The starting design is an antibody Fv that sits across helices and loops of a GatB/YqeY domain-containing protein from Leptospira. All structures and binding effects described here are computed, with nothing measured.

Target: MSVSQRQLKLIKEAAELLVMEHRLTSEEAVLVISTAIKKELSIRNTNFEKLETGSKIERTSFTRNVVKSVQDALEANPYWRSHNLDKSIDNFYRVLHKHWD

Starting design: VH: EVQLVQSGAEVKKPGSSVKVSCKASGGSFDFTPISWVRQAPGQGLEWMGGITPISGRTPYAQKFQGRVTITADESTSTAYMELSSLRSEDTAVYYCARGKSGQGGFYIWGQGTLVTVSS VL: NFMLTQPHSVSESPGKTVTISCTRSSGSIGSDYVYWYQQRPGSAPTTVIYDNNKRPSGVPDRFSGSIDSSSNSASLTISGLKTEDEADYYCQSYDDSLLVEVFGGGTKLTVL

Modelled complex:
């Protein structure tokens, strides 16, 4: 499986969780997650391949910041959220973090 | 800092339509919805509807359902509110407003657009 | 959908404390966040409280917000009142069952 295919699989799995737990469409969920990932890659001046071969500390920090960006988007858009964000965000973090394992 | 700059005041006749624009200056749209809120003279704030620009999802207040159309053009960072079949009671200041990432509600407000409906 | 009911007007003297109530008619006040806006004559509203009880940068700490589940209401409290606080105040929340924003009717604060 290529780096691009692994990245797409991560985004799709994380998006399914947001759709299941909130009021986002699949397209909205993919867009929010991919935008958060792209933003964080740009801030760090890195890419998915470098993260996969880099330190666990960097991957964990990257994951936390992506989760924070998604959380901020859900907090700012009441039309997307359907319940308490705390449990949803914990599950979302677990899905993203498992990808590096 | 993002600012919301609205189109100028309008005078309209009953039965016509008005379209007010709201440009995000100094940035592009994010995932935060843009809402339209009006205020008739001496009255309170009244939410009309909103849009999440990147998806086009547009919840409307029931009172305005069928008369209001809210759109966004992401390429120009501009949202629009069109109100049709105008009546004198539609005379109001029309605001666009949006939240800030990590803060819901209406953190940023446009300057307002006075729409006067008179015969 | 639910309504948010505010007193039409309140007044108090400079240096004193005022509390403006915002009562939700159906469903729980705690179902979503409550926001408070200040509007001075001729100006757009500005946020003084977000997410129930948080202050935006630049809002003095004499402004505070609270939620009371037993009365199904939110409150804006302004201590150490100044003449510059004279304005209209609106509460607002979200109805997540109907996907609509709801404003309170507004409260005119007079500082005498």
């Amino acid at each position: 499986m290529s780096v691009s295919q692994r990245q797409l699989k991560l985004i799709k799995e994380a998006a399914e969780l947001l759709v299941m737990e909130h009021r986002l469409t699949s397209e909205e969920a993919v867009l929010v997650i991919s935008t958060a990932i792209k933003k964080e890659l740009s801030i760090r001046n890195t890419n998915f391949e470098k993260l996969e071969t880099g330190s666990k500390i960097e991957r964990t920090s990257f994951t936390r910041n992506v989760v924070k960006s998604v959380q901020d988007a859900l907090e700012a858009n009441p039309y997307w959220r359907s319940h308490n964000l705390d449990k949803s965000i914990d599950n979302f973090y677990r899905v993203l973090h498992k990808h590096w394992d | 800092e993002v600012q919301l700059v609205q189109s100028g005041a309008e005078v309209k006749k009953p039965g016509s339509s008005v379209k007010v624009s709201c440009k995000a200056s100094g940035g592009s749209f994010d995932f935060t919805p843009i809402s339209w809120v009006r205020q008739a003279p001496g009255q309170g704030l009244e939410w009309m509807g909103g849009i999440t620009p990147i998806s086009g999802r547009t919840p409307y207040a029931q009172k305005f359902q069928g008369r209001v159309t809210i759109t966004a053009d992401e390429s120009t960072s501009t949202a629009y509110m069109e109100l049709s079949s105008l009546r004198s009671e539609d005379t109001a200041v029309y605001y666009c407003a949006r939240g800030k990432s990590g803060q819901g509600g209406f953190y940023i407000w446009g300057q307002g657009t006075l729409v006067t409906v008179s015969s | 959908n639910f309504m948010l009911t505010q007193p039409h007007s309140v007044s108090e003297s400079p240096g004193k404390t005022v509390t403006i109530s915002c009562t939700r008619s159906s469903g729980s006040i705690g179902s979503d966040y409550v926001y408070w806006y200040q509007q001075r004559p001729g100006s757009a509203p500005t946020t003084v409280i977000y997410d129930n009880n948080k202050r935006p940068s630049g809002v003095p700490d004499r402004f505070s917000g609270s939620i009371d589940s037993s009365s199904n209401s939110a409150s804006l409290t302004i201590s150490g009142l100044k003449t510059e606080d004279e304005a209209d105040y609106y509460c607002q929340s979200y109805d997540d069952s109907l996907l609509v924003e709801v404003f309170g009717g507004g409260t005119k604060l007079t500082v005498l």

H: and L: mark the antibody's heavy and light chains, and target residues have no prefix. Numbering is sequential along each chain.

H:F31 lies against L31, V32, T35, A73 and W80, while H:P33, H:P59 and L:Y94 gather around Y79. Salt bridges join H:R57 to E28 and L:D32 to R81. This is the first working design.

## L:Y94→F

Problem: What happens when L:Y94→F removes a hydroxyl from CDR-L3?

Solution: The variant ranks higher and becomes the working design. The ring still rests on P78 and Y79 but loses its hydrogen bond to the P78 backbone. Y79 also trades a hydrogen bond with H:S35 for contact with L:E101. Burying the hydroxyl may have cost more than its bond repaid.

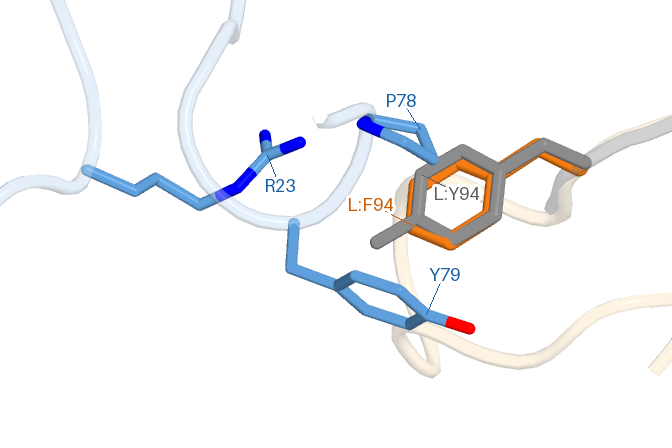
L:Y94→F beside R23, P78 and Y79, with the old side chain gray, the new one orange and target residues blue. In every panel, a dashed line is a polar contact in that particular model; some don't hold up in repeat predictions, and the text doesn't count them.

## L:F94→I

Problem: Can a branched side chain serve here, as in L:F94→I?

Solution: It is far inferior by the score. Phenylalanine covered P78 and Y79, whereas this variant cannot be placed reliably on the target. The flat ring probably matters.

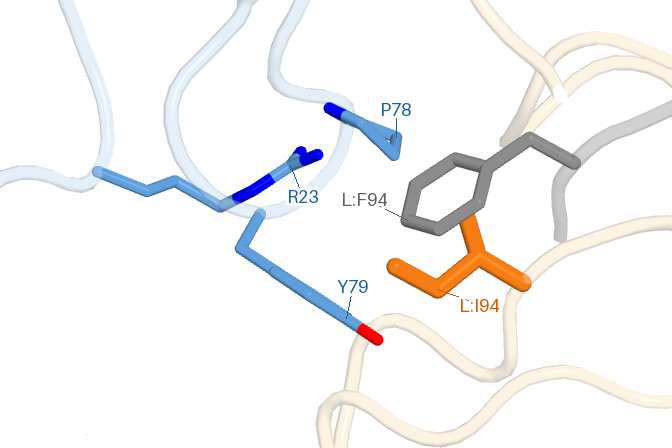
L:F94→I with R23, P78 and Y79.

## H:G104→K

Problem: How does H:G104→K fare in CDR-H3?

Solution: It ranks lower. Glycine only grazed E75 and A76. Lysine leans on E75 without forming a salt bridge, and light-chain contacts with R81 and Y79 disappear. Those losses may outweigh the relief of separating the like charges of L:D51 and E75.

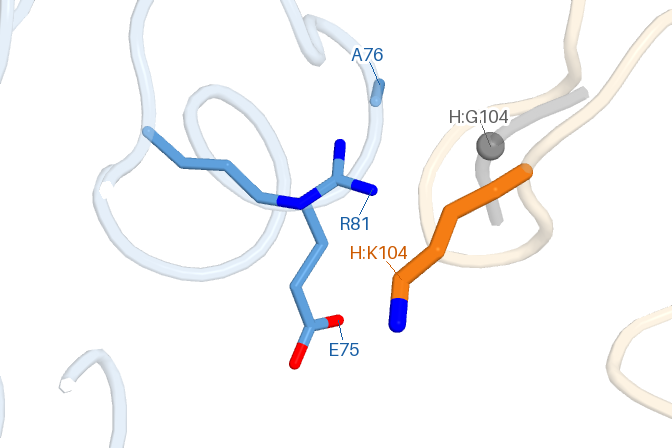
H:G104→K near E75, A76 and R81.

## H:S35→F

Problem: What does H:S35→F do in CDR-H1?

Solution: The score puts it below the working design. Serine hardly reached Y79. Phenylalanine presses against it, but L:E101 loses its own contact there, suggesting competition for limited room.

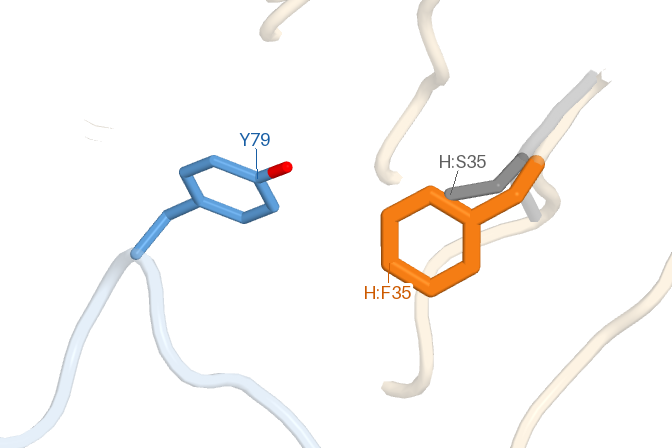
H:S35→F next to Y79.

## H:F31→R

Problem: How does CDR-H1 respond to the charge of H:F31→R?

Solution: The variant ranks far lower. Phenylalanine nestled among L31, V32, T35, A73 and W80, and with arginine no dependable binding arrangement is predicted. This largely nonpolar patch probably cannot compensate a charge for the water it sheds.

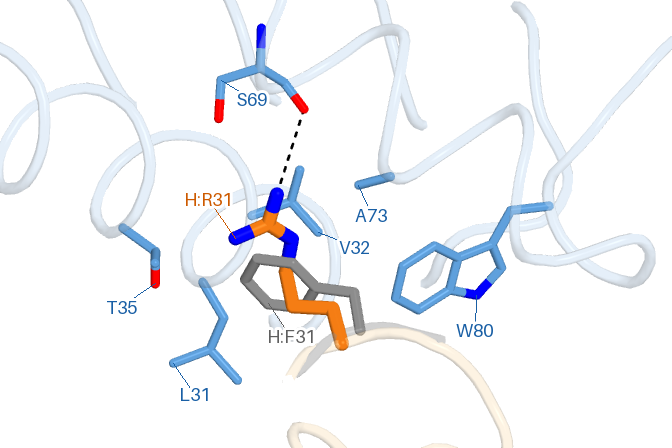
H:F31→R among L31, V32, T35, A73 and W80.

## L:D32→E

Problem: Does lengthening an acid in CDR-L1 with L:D32→E matter?

Solution: The ranking is about level, and aspartate stays. Both acids form the salt bridge with R81. Elsewhere, L:Y33 loses contact with R81 while L:D51 moves clear of E75, effects that may cancel.

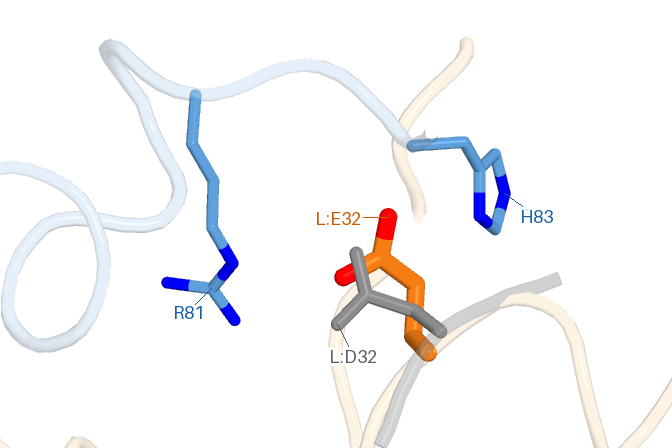
L:D32→E with R81 and H83.

## H:R57→K

Problem: What comes of exchanging positive residues in CDR-H2 with H:R57→K?

Solution: The two rank about equally, so arginine remains. Lysine keeps the E28 salt bridge and drops the hydrogen bond to the R23 backbone, which appears to contribute little.

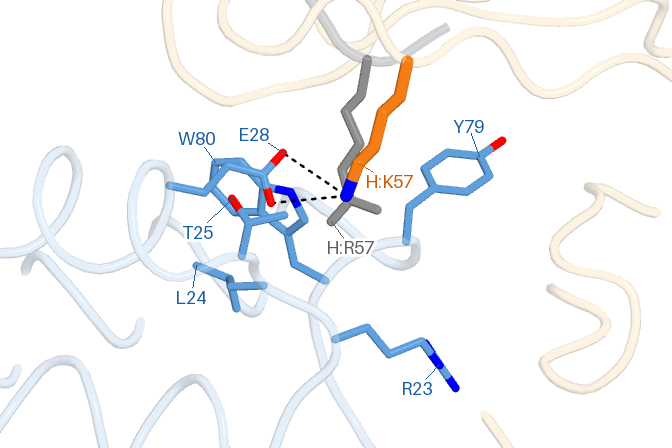
H:R57→K near R23, E28 and Y79.

## H:S101→I

Problem: How does the hydrophobic replacement H:S101→I do in CDR-H3?

Solution: By the score, it is inferior. Serine skimmed D72 and A76, while isoleucine sits against D72. A greasy group may shield that acid from water without offering a polar partner.

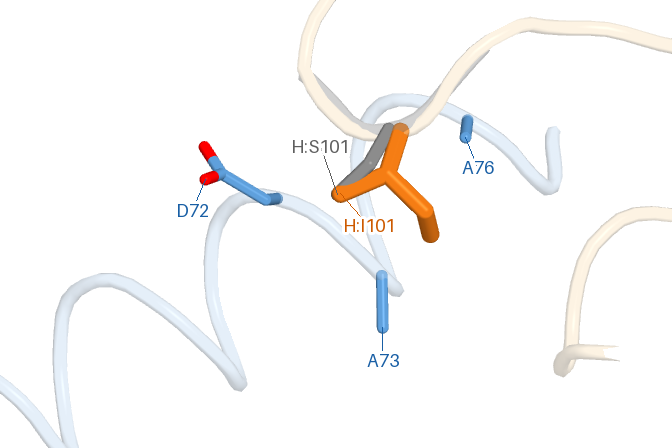
H:S101→I beside D72, A73 and A76.

## L:L99→R

Problem: What is the effect of L:L99→R in CDR-L3?

Solution: This variant ranks lower. Leucine lay along R23, and arginine puts a second positive charge beside it. Repulsion is the likely cost, despite a new salt bridge from L:D96 to R23.

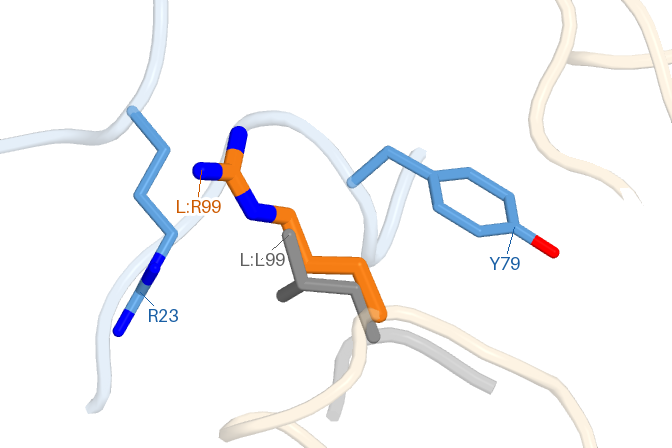
L:L99→R with R23 and Y79.

## L:D32→T

Problem: What if L:D32→T makes this CDR-L1 position neutral?

Solution: The result is inferior by the score. The R81 salt bridge goes, and threonine only brushes H83. Heavy-chain contacts also shift: H:D30 gains a salt bridge to K39, for instance, while H:F31 loses N77 and W80. Since glutamate was tolerated, charge seems more important here than length.

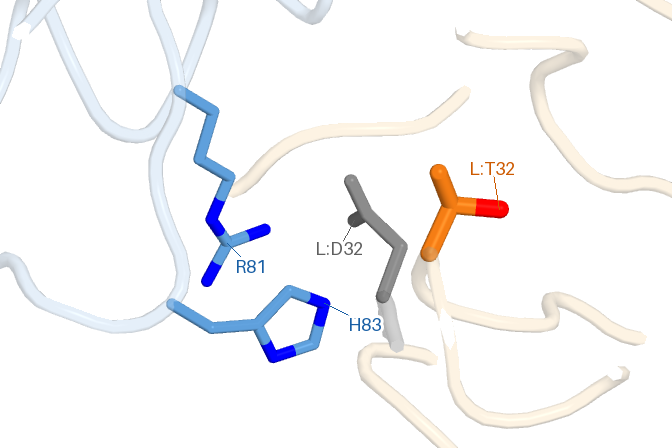
L:D32→T near R81 and H83.

## H:T32→V

Problem: Where does H:T32→V, in CDR-H1, rank?

Solution: It ranks higher and joins the working design. Threonine scarcely met A76, whereas valine settles against it. Exchanging a hydroxyl for a methyl preserves the shape and plausibly gives alanine a better nonpolar partner.

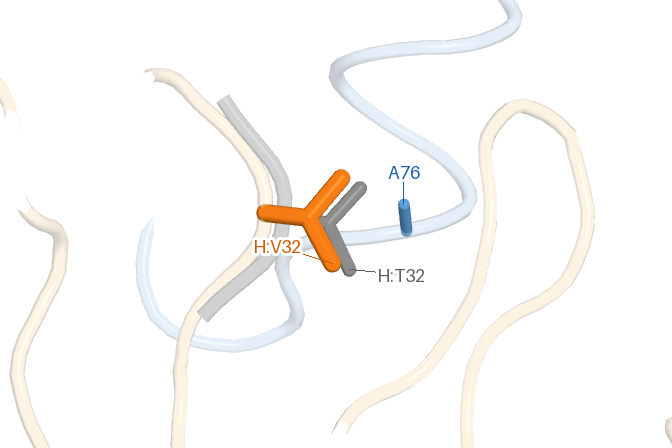
H:T32→V next to A76.

## L:L99→F

Problem: How does an aromatic ring compare with leucine in L:L99→F?

Solution: The ring ranks lower. It keeps contact with R23 and reaches Y79, but L:E101 loses Y79, and L:D96 gives up packing against H83 while gaining a salt bridge to R23. The extra bulk may disturb its neighbours.

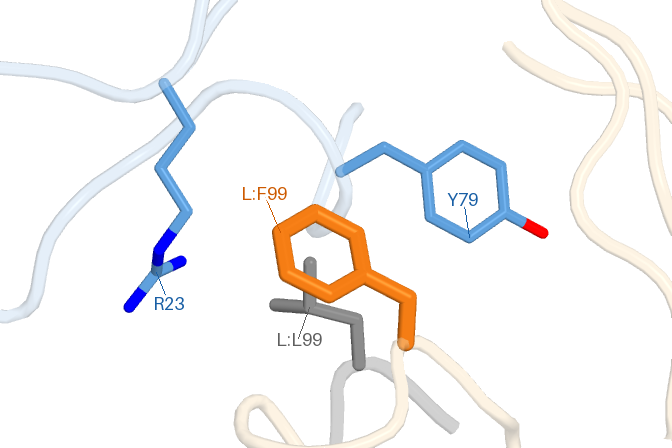
L:L99→F beside R23 and Y79.

## H:Q103→V

Problem: What follows from H:Q103→V in CDR-H3?

Solution: The variant is superior by the score and is carried forward. Neither side chain makes much contact with E75 or A76, but L:Y33 gains a hydrogen bond to E75. The benefit may be indirect, perhaps through loop shape.

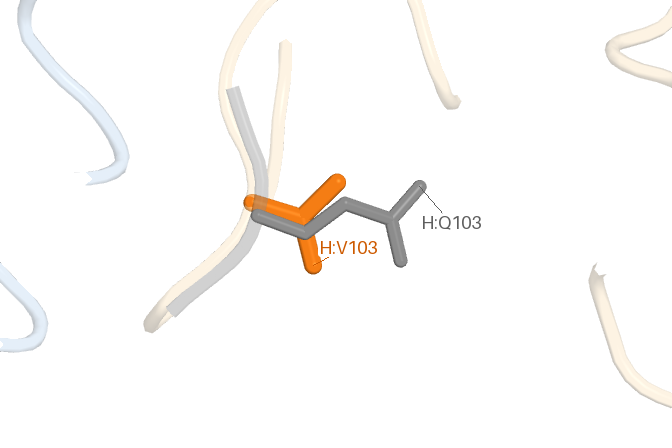
H:Q103→V, with no target residue close enough to draw.

## H:V103→W

Problem: How about a larger side chain here, with H:V103→W?

Solution: It ranks far lower. Valine sat at the fringe of E75 and A76, and tryptophan leaves the antibody's placement uncertain. Its bulk may not fit, though there are no reliable contacts to confirm that.

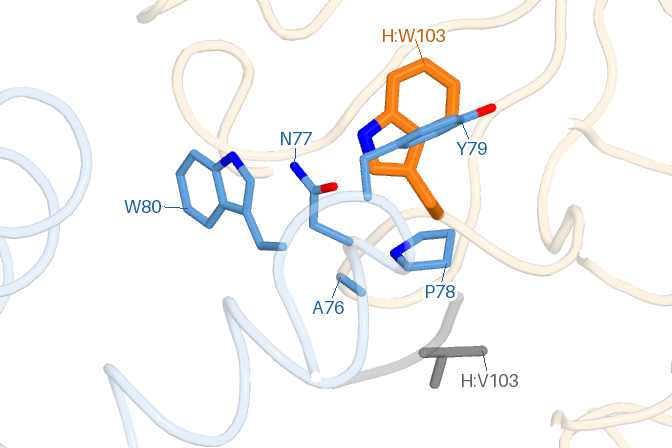
H:V103→W laid onto the earlier design's pose, with A76, N77, P78, Y79 and W80.

## H:R57→Y

Problem: What happens when H:R57→Y trades charge for a ring?

Solution: The ranking hardly moves, and arginine is retained. Tyrosine gives up the E28 salt bridge and the R23 hydrogen bond to rest on Y79, which loses contact with L:E101. The new packing may offset those losses.

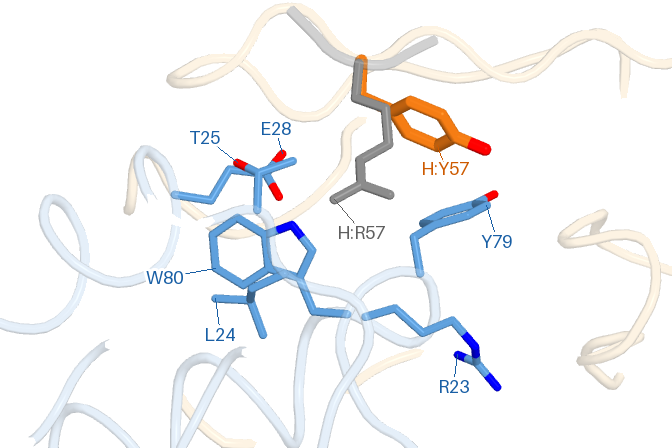
H:R57→Y with R23, E28 and Y79.

## L:D96→N

Problem: Does neutralizing a CDR-L3 acid with L:D96→N change anything?

Solution: It is roughly a tie, so aspartate stays. Aspartate touched and hydrogen-bonded to H83, while the asparagine residue bonds to R23. One polar partner seems about as good as the other.

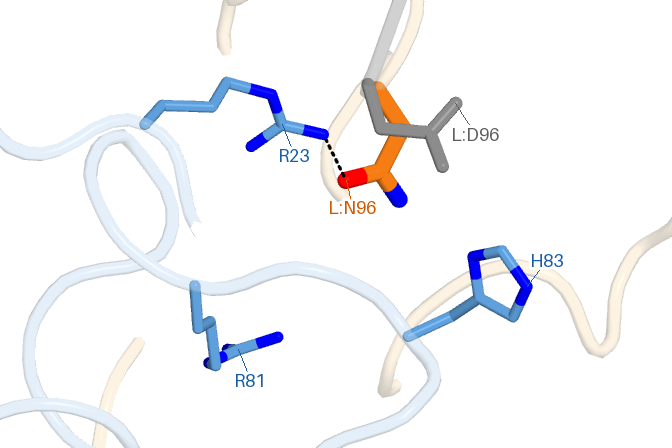
L:D96→N near R23, R81 and H83.

## L:F94→Y

Problem: How does L:F94→Y fare now that the heavy chain has changed?

Solution: Tyrosine is inferior by the score. It keeps the ring contacts and restores the bond to the P78 backbone, and L:D96 gains a salt bridge to R23. However, L:Y33 loses its bond to E75. The hydroxyl again appears to cost more than it returns.

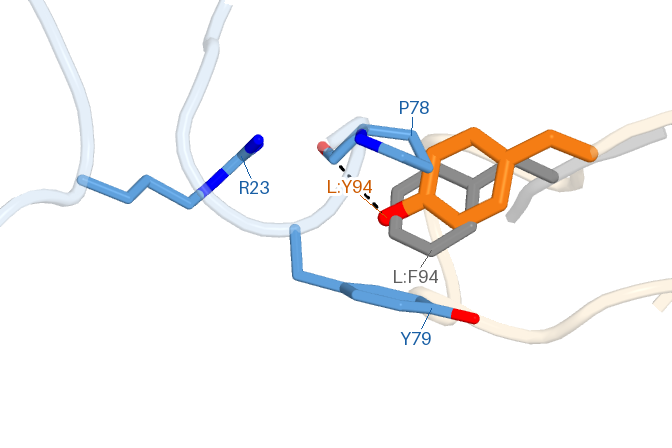
L:F94→Y beside R23, P78 and Y79.

## L:F94→L

Problem: Can leucine stand in for the ring in L:F94→L?

Solution: It ranks far lower. Leucine still meets P78 and Y79, though the bond from L:Y33 to E75 is lost. The contacts alone do not explain so large a drop, but the isoleucine result also suggests a need for an aromatic face.

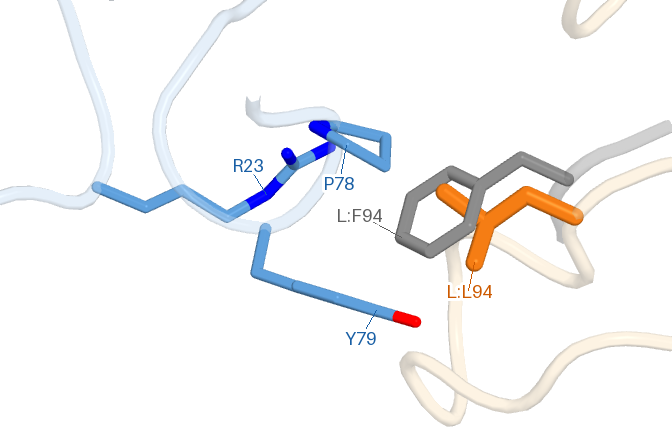
L:F94→L with R23, P78 and Y79.

## The final design

The best design overall carries L:Y94→F + H:T32→V + H:Q103→V. It ranks far higher than the start, and its interface is predicted with confidence.

Final design: VH: EVQLVQSGAEVKKPGSSVKVSCKASGGSFDFVPISWVRQAPGQGLEWMGGITPISGRTPYAQKFQGRVTITADESTSTAYMELSSLRSEDTAVYYCARGKSGVGGFYIWGQGTLVTVSS VL: NFMLTQPHSVSESPGKTVTISCTRSSGSIGSDYVYWYQQRPGSAPTTVIYDNNKRPSGVPDRFSGSIDSSSNSASLTISGLKTEDEADYYCQSFDDSLLVEVFGGGTKLTVL

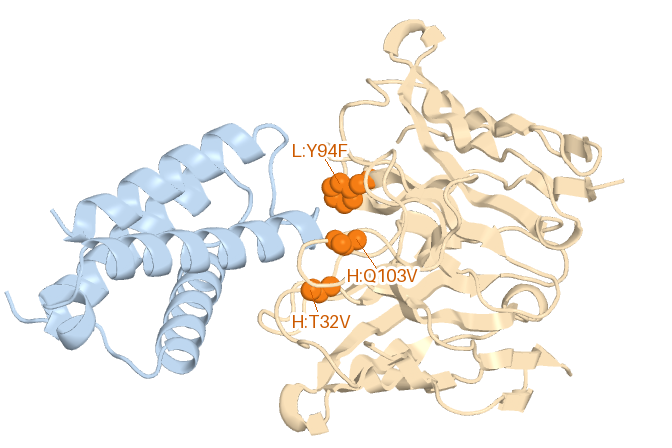
The final complex, with the target pale blue, the binder pale orange and side chains that differ from the start as orange spheres.

## What this target wants

The predictions favor two aromatic anchors: H:F31 on the nonpolar patch around L31, V32 and W80, and L:F94 against P78 and Y79. They also favor valine at H:32 beside A76, a compact valine at H:103, leucine at L:99 along R23, and either acid at L:32 to pair with R81. H:57 is more forgiving, accepting arginine, lysine or tyrosine, and L:96 takes aspartate or asparagine.

The largest predicted penalties come from arginine at H:31, isoleucine or leucine at L:94, and tryptophan at H:103. The predictions also discourage tyrosine at L:94, a positive charge at L:99, extra rings near Y79 at H:35 or L:99, and replacing the small H:S101 and H:G104 with isoleucine and lysine, respectively.